Changing a minibinder against the UTP6 homolog C-terminal domain

The residue that stands out at this site is a tryptophan, W10 of the target: a broad aromatic side chain on a helix, with Y7 one turn before it. M3 and L27 add greasy surface, while K6, K19 and K22 bring positive charge. The target is the U3 small nucleolar RNA-associated protein 6 homolog C-terminal domain-containing protein from Euteleostomi, and the stretch used here may be only one domain of it. The binder is a minibinder of 71 residues. Nothing here was measured in a lab: the structures are computed, and each effect is called from how a structure prediction model rates the interface.

Target sequence: MEMKEKYLDWSYRTGGYKKARKTFTSLHESRPFSKAFFTRMIEIEKEQELPKISNLRDYYERALREFGSTDNELWLSYIREELSPRGNPENCGKIHWRAMKSLEGQCVENFVSQYTLLQTGHI

Starting binder sequence: SRRLYRRLFNEEVRDHRREARRVRRGGGSPRAIREFFDAFFSFAEFFYVNFDGEYAREILRALREFRRLLL

Folding the sequences together gives this model.
Amino acid sequence: MEMKEKYLDWSYRTGGYKKARKTFTSLHESRPFSKAFFTRMIEIEKEQELPKISNLRDYYERALREFGSTDNELWLSYIREELSPRGNPENCGKIHWRAMKSLEGQCVENFVSQYTLLQTGHI
Amino acid sequence: SRRLYRRLFNEEVRDHRREARRVRRGGGSPRAIREFFDAFFSFAEFFYVNFDGEYAREILRALREFRRLLL
């Protein structure tokens, strides 16, 4: 487990969401990053009674700056988030196009297959 | 980086100091004091374990300060 993820997790467990947000803000500009750092903060946000879509978008955008060339699942998770009751489905086309532009060759092919399954409700 | 975590450690100590002062201003109830030291101990353990005792001296110094303030 990367130290940033450990620190974020500890902060949440001991000080709750407010401390987790402060910790995330303290660490979110400092490379290197792991995917888990961002996905843990997404999980934390989604555990709140009223998750803020603007916060979730920020976490996804930051994660995709680091991993958007190779990580199909981050792109798909972002699209699923915009399809959720708190999201805006009109954003999904833009995210899809950005994924097509950002992903490297083989990752693009895998993404196309995965997106088709998402559209048909299989994933 | 080592500088990043030194800064974060120092911020944590400052946050605990603010909380210690708040507990004292609120009358220093035994429950509030116990909760303060439980939280401080969790912080101290995290940094001691994950940084191989690098901050041990500073942790002990902070502990002595907070005991003087609250006990």
């Amino acid at each position: 487990m990367e130290m940033k993820e450990k620190y974020l997790d500890w902060s949440y467990r001991t000080g709750g969401y407010k401390k987790a947000r402060k910790t995330f803000t303290s660490l979110h500009e400092s490379r290197p990053f792991s995917k888990a750092f961002f996905t843990r903060m997404i999980e934390i946000e989604k555990e709140q009674e009223l998750p803020k879509i603007s916060n979730l978008r920020d976490y996804y955008e930051r994660a995709l700056r680091e991993f958007g060339s190779t990580d199909n699942e981050l792109w798909l998770s972002y699209i699923r988030e915009e399809l959720s009751p708190r999201g805006n489905p009109e954003n999904c086309g833009k995210i899809h196009w950005r994924a097509m532009k950002s992903l490297e060759g083989q990752c693009v092919e895998n993404f196309v297959s995965q997106y088709t399954l998402l559209q048909t409700g299989h994933i | 980086s080592r500088r990043l975590y030194r800064r974060l450690f120092n911020e944590e100590v400052r946050d605990h100091r603010r909380e210690a002062r708040r507990v004292r201003r609120g009358g220093g109830s035994p429950r509030a004091i116990r909760e303060f030291f439980d939280a401080f101990f969790s912080f101290a353990e995290f940094f001691y374990v994950n940084f191989d005792g690098e901050y041990a001296r500073e942790i002990l110094r902070a502990l002595r300060e907070f005991r003087r303030l609250l006990l």

The starting binder meets the target with two helices. From helix 1, L4 rests on target L27, Y5 on M3, and L8 on both Y7 and L27. E12 hydrogen-bonds to Y7, lies against W10 and forms a salt bridge with K19, and D15 forms another with K22. From helix 2, S42 hydrogen-bonds to W10, F43 and F46 cover W10, F46 also reaches K6 and Y7, F47 sits on Y7, and N50 and F51 meet M3. This design is the first reference. Each variant is built on the current reference and replaces it only if predicted to be better.

1. With F43->W + F46->V, the binder is expected to bind far less tightly. Both residues sit on helix 2. In the reference, F43 lies against target W10, and F46 spans K6, Y7 and W10. In the variant the model finds no placement it trusts, so no new contacts can be read. One change enlarges a side chain and the other shrinks one, which may spoil the fit around W10, but the pair cannot be separated. The reference stays.

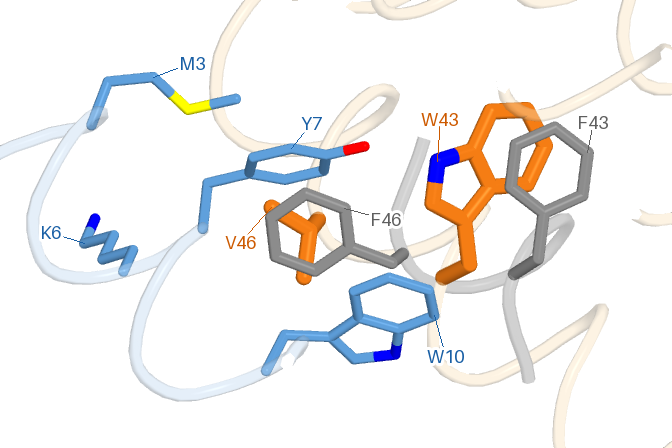
Binder changes F43->W and F46->V, old side chains gray and new ones orange, with target M3, K6, Y7 and W10 in blue. Throughout, dashed lines are the polar contacts of just the one model drawn; a bond that most other predictions lack is treated as absent in the text.

2. Following Y5->L + R7->E + F47->Y, the target is predicted to be bound far worse than by the reference. Y5 covers target M3, R7 only grazes S26, and F47 sits on Y7. With all three replaced, the model has no dependable pose. The variant loses an aromatic ring at 5, reverses a charge at 7 and adds a hydroxyl at 47. The lost ring is a plausible cause, since it covered M3, but this variant cannot say which change matters. The reference stays.

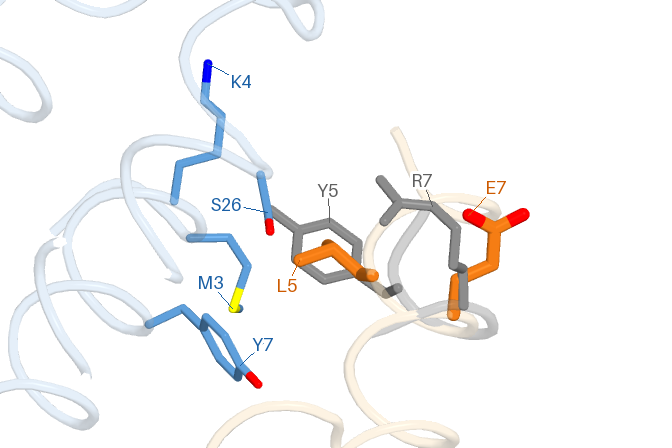
Binder changes Y5->L and R7->E, shown with target M3, K4, Y7 and S26.

3. With R18->A + S42->L, this binder is predicted to grip the target worse. R18, on helix 1, has no lasting contact with the target, whereas S42, on helix 2, hydrogen-bonds to target W10. The variant yields no reliable pose. Leucine's side chain cannot hydrogen-bond, so the loss of that link to W10 is a likely contributor, though R18->A is not cleared by this result. The reference stays.

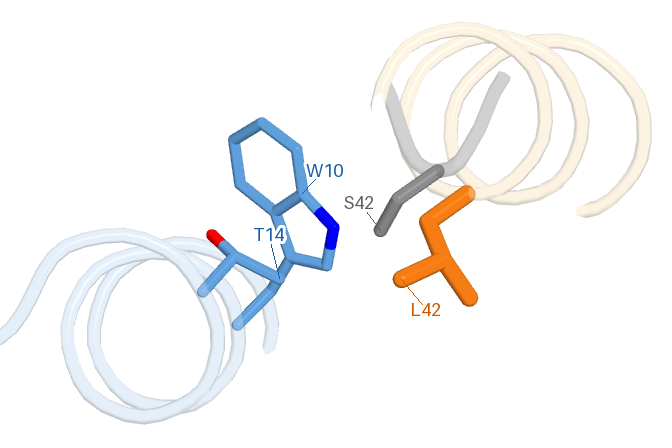
Binder change S42->L, shown with target W10 and T14.

4. R7->V + L8->V + F46->A seems, in the model, to diminish affinity greatly. R7 makes only slight contact with target S26. L8 fills the space between Y7 and L27, and F46 covers K6, Y7 and W10. Here too the predicted placement cannot be trusted. Valine is smaller than leucine and alanine far smaller than phenylalanine, so the variant probably leaves greasy target surface uncovered. How the loss divides among the three changes is unknown. The reference stays.

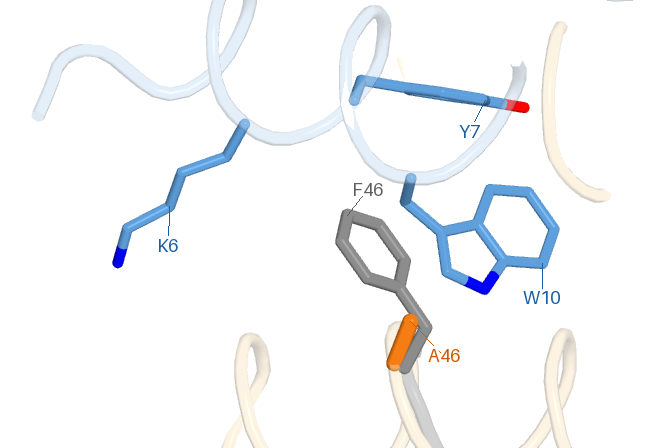
Binder change F46->A, with the variant laid onto the earlier design's pose, beside target K6, Y7 and W10.

5. For the R24->A variant, the predicted binding affinity holds steady. R24 lies on helix 1, away from the target, and neither the arginine nor the alanine touches it. Removing a long, charged side chain here costs nothing the model can detect, as one might expect where there is no contact to lose. With no gain, the change is not carried forward and the reference stays.

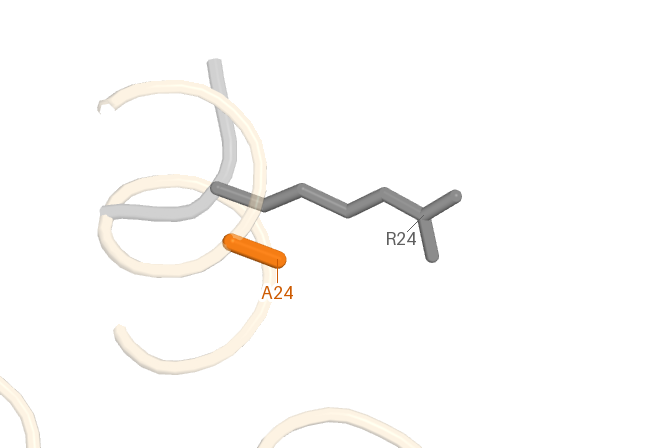
Binder change R24->A, with no target residue close enough to be drawn.

6. All told, the E12->Y + S42->P + F51->N variant is predicted to bind the target much more weakly. In the reference, E12 hydrogen-bonds to target Y7, lies against W10 and pairs with K19. S42 hydrogen-bonds to W10, and F51 covers M3. The variant has no trustworthy pose. Tyrosine lacks the negative charge that paired with K19, which probably hurts, but proline at 42 and polar asparagine at 51 may hurt as well. The reference stays.

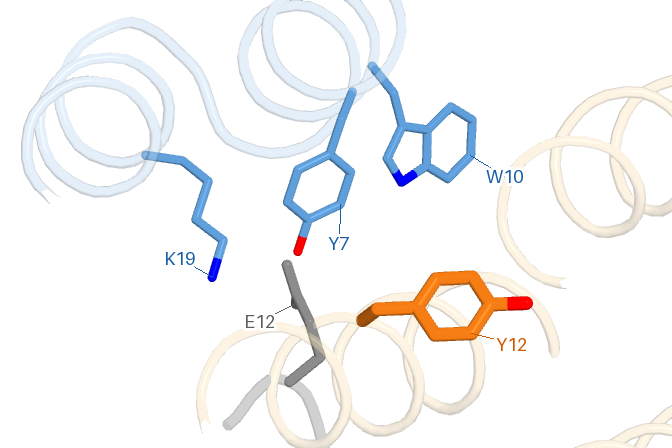
Binder change E12->Y, shown with target Y7, W10 and K19.

7. With E45->R, the binder is expected to bind more tightly. Residue 45 is on helix 2, beside the contact residues, but neither the glutamate nor the arginine has a lasting contact with the target. The change swaps a negative charge for a positive one, and the listed contacts do not explain why that helps. The variant becomes the new reference, so R45 is present from here on.

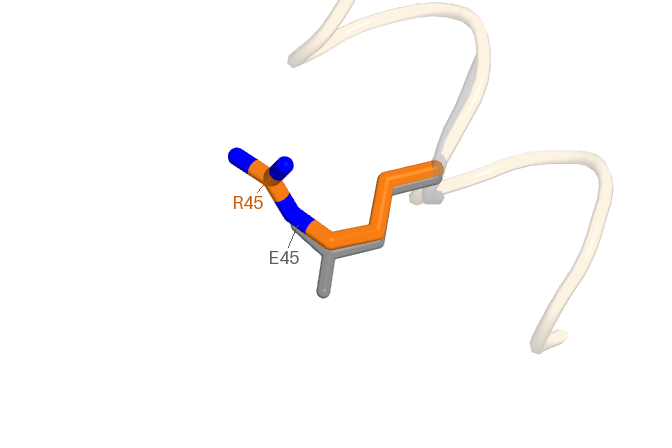
Binder change E45->R, with no target residue close enough to be drawn.

8. Following L8->V + F51->Y, the target is predicted to be bound worse than by the reference. V8 still touches target Y7 but no longer reaches L27, and Y51 has only a marginal contact with M3. Nearby, F47 loses Y7, while the side chain of R7 gains a hydrogen bond to the backbone of S26. Valine's smaller size plausibly accounts for the lost L27 contact. The share owed to F51->Y stays open. The reference stays.

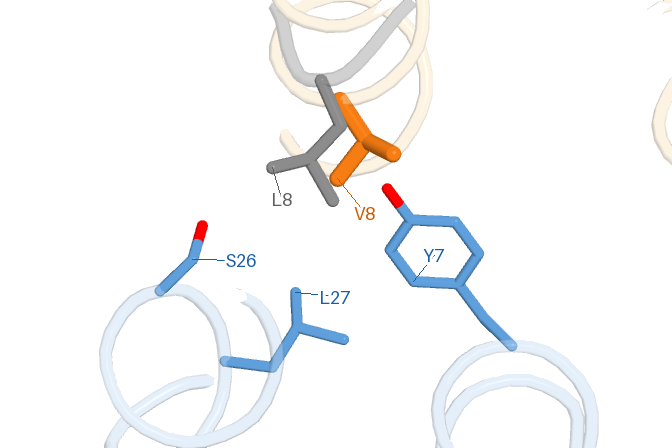
Binder change L8->V, shown with target Y7, S26 and L27.

9. With F46->W, this binder is predicted to grip the target worse. On paper the contacts look richer: W46 keeps target K6, Y7 and W10 and adds M3, and N50 gains a hydrogen bond to K6. More contacts do not mean a better interface, then. Tryptophan is bulkier than phenylalanine, and the extra size may fit poorly here, though the contacts themselves do not show it. The reference stays.

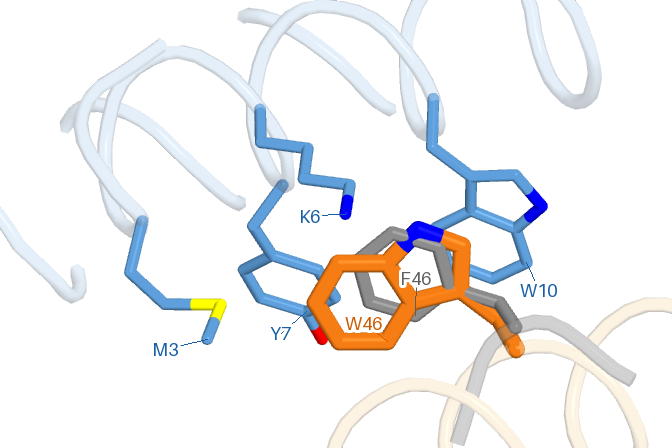
Binder change F46->W, shown with target M3, K6, Y7 and W10.

10. E12->I seems, by prediction, to diminish affinity. I12 rests on target Y7, but the hydrogen bond to Y7, the contact with W10 and the salt bridge with K19 are gone. The whole pose shifts. L8 gains M3, and D15 turns to Y7 and W10, giving up its salt bridge with K22. L4 loses L27, and S42 loses its hydrogen bond to W10. Isoleucine has no charge to offer K19, which is the likeliest root of the trouble. The reference stays.

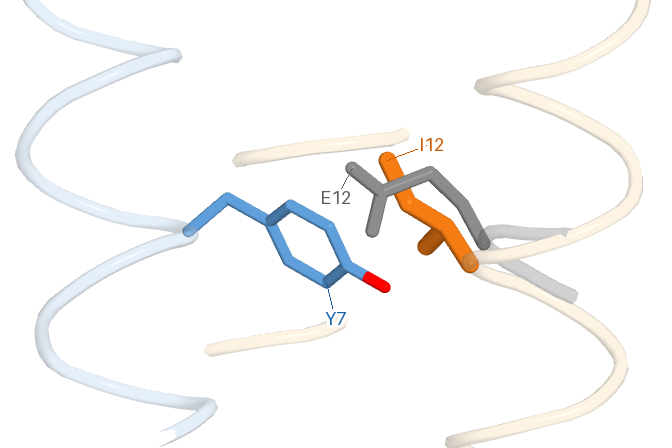
Binder change E12->I, with the old binder laid onto the new pose, beside target Y7.

11. For the Y5->L variant, the predicted binding affinity declines. L5 still covers target M3, so the direct contact survives, but F47, on the other helix, loses its contact with Y7. Leucine is smaller than tyrosine and has no aromatic ring, so it probably fills this part of the interface less well. This is the same change seen in the second variant, now tested alone and costly by itself. The reference stays.

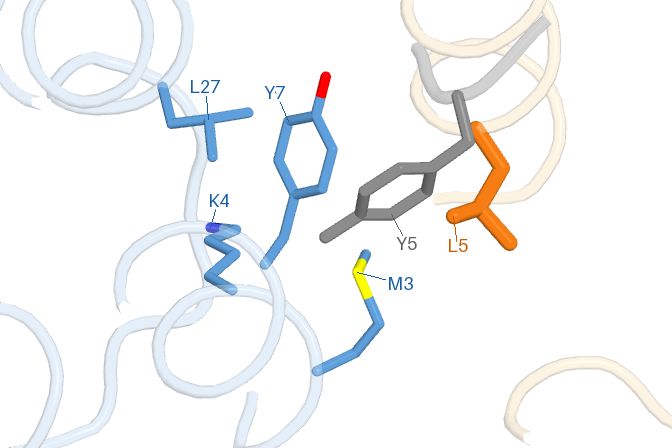
Binder change Y5->L, shown with target M3, K4, Y7 and L27.

12. All told, the F47->Y variant is predicted to bind the target more strongly. F47 sat on target Y7; Y47 does the same and adds a hydrogen bond to it. Y5 also gains L27, while E12 gives up its own hydrogen bond to Y7. The added hydroxyl, a polar group on an otherwise similar ring, is the likely benefit. The same change was part of the failed second variant, so its partners there are the likelier culprits. This variant becomes the reference.

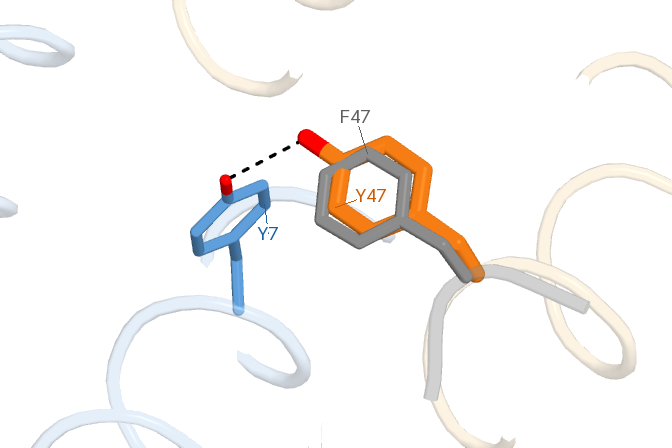
Binder change F47->Y, shown with target Y7.

13. With E19->A + I59->L, the binder is expected to bind more tightly. Residue 19 is on helix 1 and residue 59 on helix 3, and neither touches the target before or after. The first change removes a negative charge, and the second exchanges one greasy side chain for another of the same size. The contacts offer no reason for the gain, and nothing shows which change earns it. Both are carried forward in the new reference.

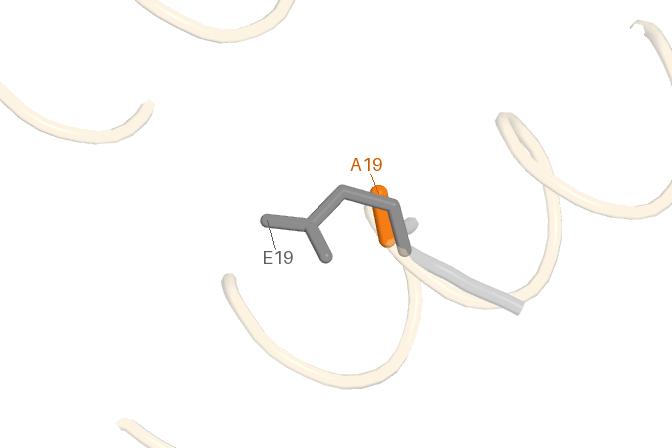
Binder change E19->A, with no target residue close enough to be drawn.

14. Following L4->V + L63->G + R67->L, the target is predicted to be bound better than by the reference. V4 still rests on target L27, as L4 did, and the neighbouring L8 adds S26 to its contacts. Residues 63 and 67 are on helix 3 and do not meet the target in either version. The smaller valine may let L8 settle closer, but the helix 3 changes could equally be responsible. All three are carried forward in the new reference.

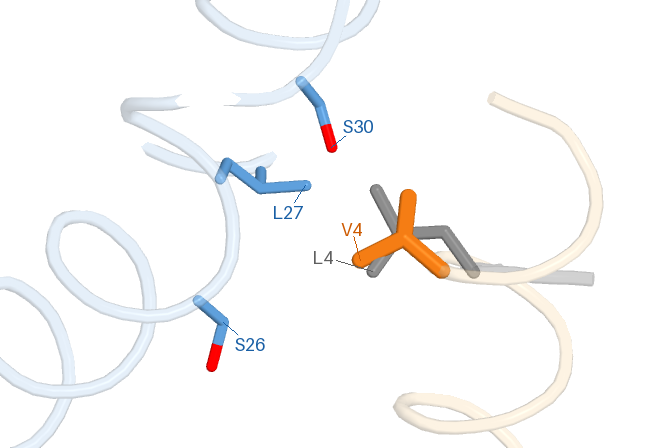
Binder change L4->V, shown with target S26, L27 and S30.

15. With F46->M, this binder is predicted to grip the target far worse. M46 keeps target K6, Y7 and W10 and even adds M3, so a count of neighbours again misses the problem. Methionine is greasy but has no aromatic ring, and what suffers is probably the quality of the contact with Y7 and W10. The reference stays.

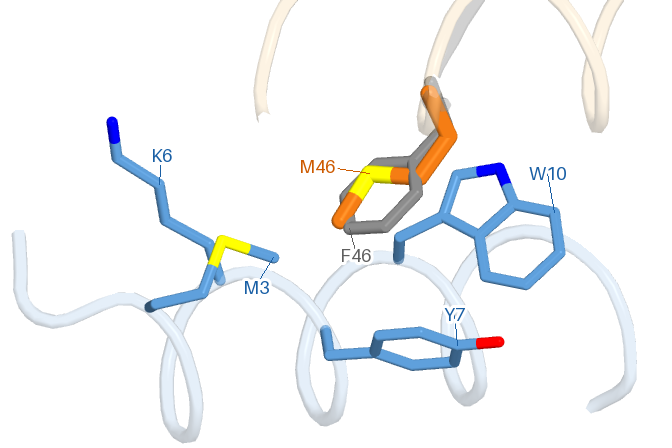
Binder change F46->M, shown with target M3, K6, Y7 and W10.

16. V4->N + L8->K + N50->M seems, in the model, to diminish affinity severely. V4 rests on target L27, L8 covers Y7, S26 and L27, and N50 touches M3. The variant has no pose worth reading. Asparagine is polar and lysine charged, so both are poor company for the greasy L27, a likely reason for the loss. The effect of N50->M is hidden among the others. The reference stays.

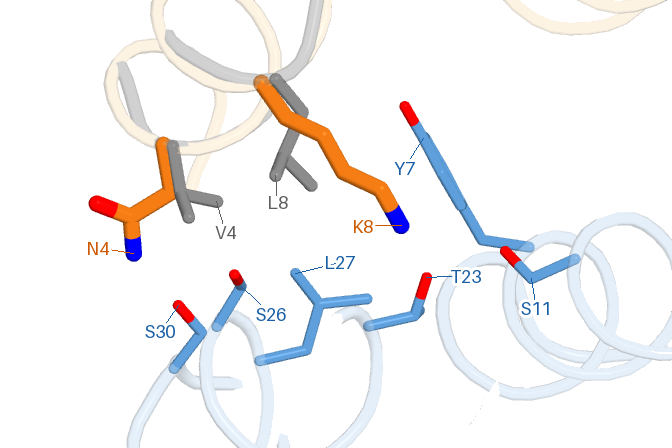
Binder changes V4->N and L8->K, with the variant laid onto the earlier design's pose, beside target Y7, S11, T23, S26, L27 and S30.

17. For the L8->S variant, the predicted binding affinity declines sharply. L8 covers target Y7, S26 and L27, and with serine in its place the model can no longer position the binder reliably. Serine is small and polar, so it probably cannot fill the greasy space leucine occupied. As a single change, this shows how much depends on position 8. The reference stays.

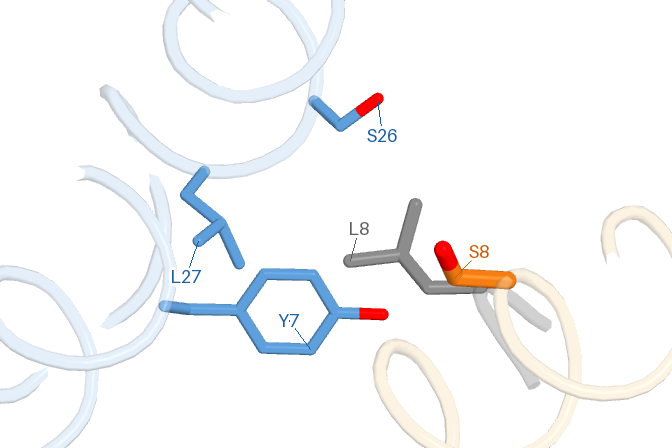
Binder change L8->S, with the variant laid onto the earlier design's pose, beside target Y7, S26 and L27.

The best design is therefore the fourteenth variant, which carries L4->V, E19->A, E45->R, F47->Y, I59->L, L63->G and R67->L. It is predicted to bind far better than the starting design.

Final binder sequence: SRRVYRRLFNEEVRDHRRAARRVRRGGGSPRAIREFFDAFFSFARFYYVNFDGEYARELLRAGREFLRLLL

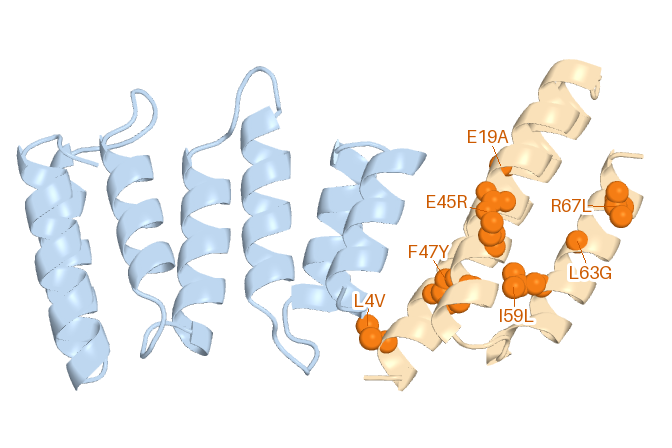
The whole final complex, target pale blue and binder pale orange, with the side chains that differ from the start as orange spheres.

What this target wants, as far as the predictions go, is a greasy, aromatic face with a few well-placed polar groups. Position 46 favors phenylalanine, against target K6, Y7 and W10: tryptophan and methionine each do worse alone, and valine and alanine appear only in failed combinations. Position 8 favors leucine, between Y7 and L27; serine alone is very costly, and valine and lysine fare badly in company. Position 5 favors tyrosine over leucine. Position 47 favors tyrosine, which both covers Y7 and hydrogen-bonds to it.

Position 12 calls for a negative charge facing K19, since isoleucine alone is worse and tyrosine fails alongside other changes. Position 4 accepts a small greasy residue against L27. Serine at 42, which hydrogen-bonds to W10, and phenylalanine at 43 and 51 look worth keeping, but their replacements were tried only in combination, so that advice is softer.

Away from the contacts, change can be harmless, as at 24, or helpful, as at 45, for reasons the contacts do not reveal. The predictions favor avoiding polar or charged side chains against L27, loss of the acid at 12, and any trust in contact number alone: at position 46, two variants touch more of the target and are still predicted to bind it less well.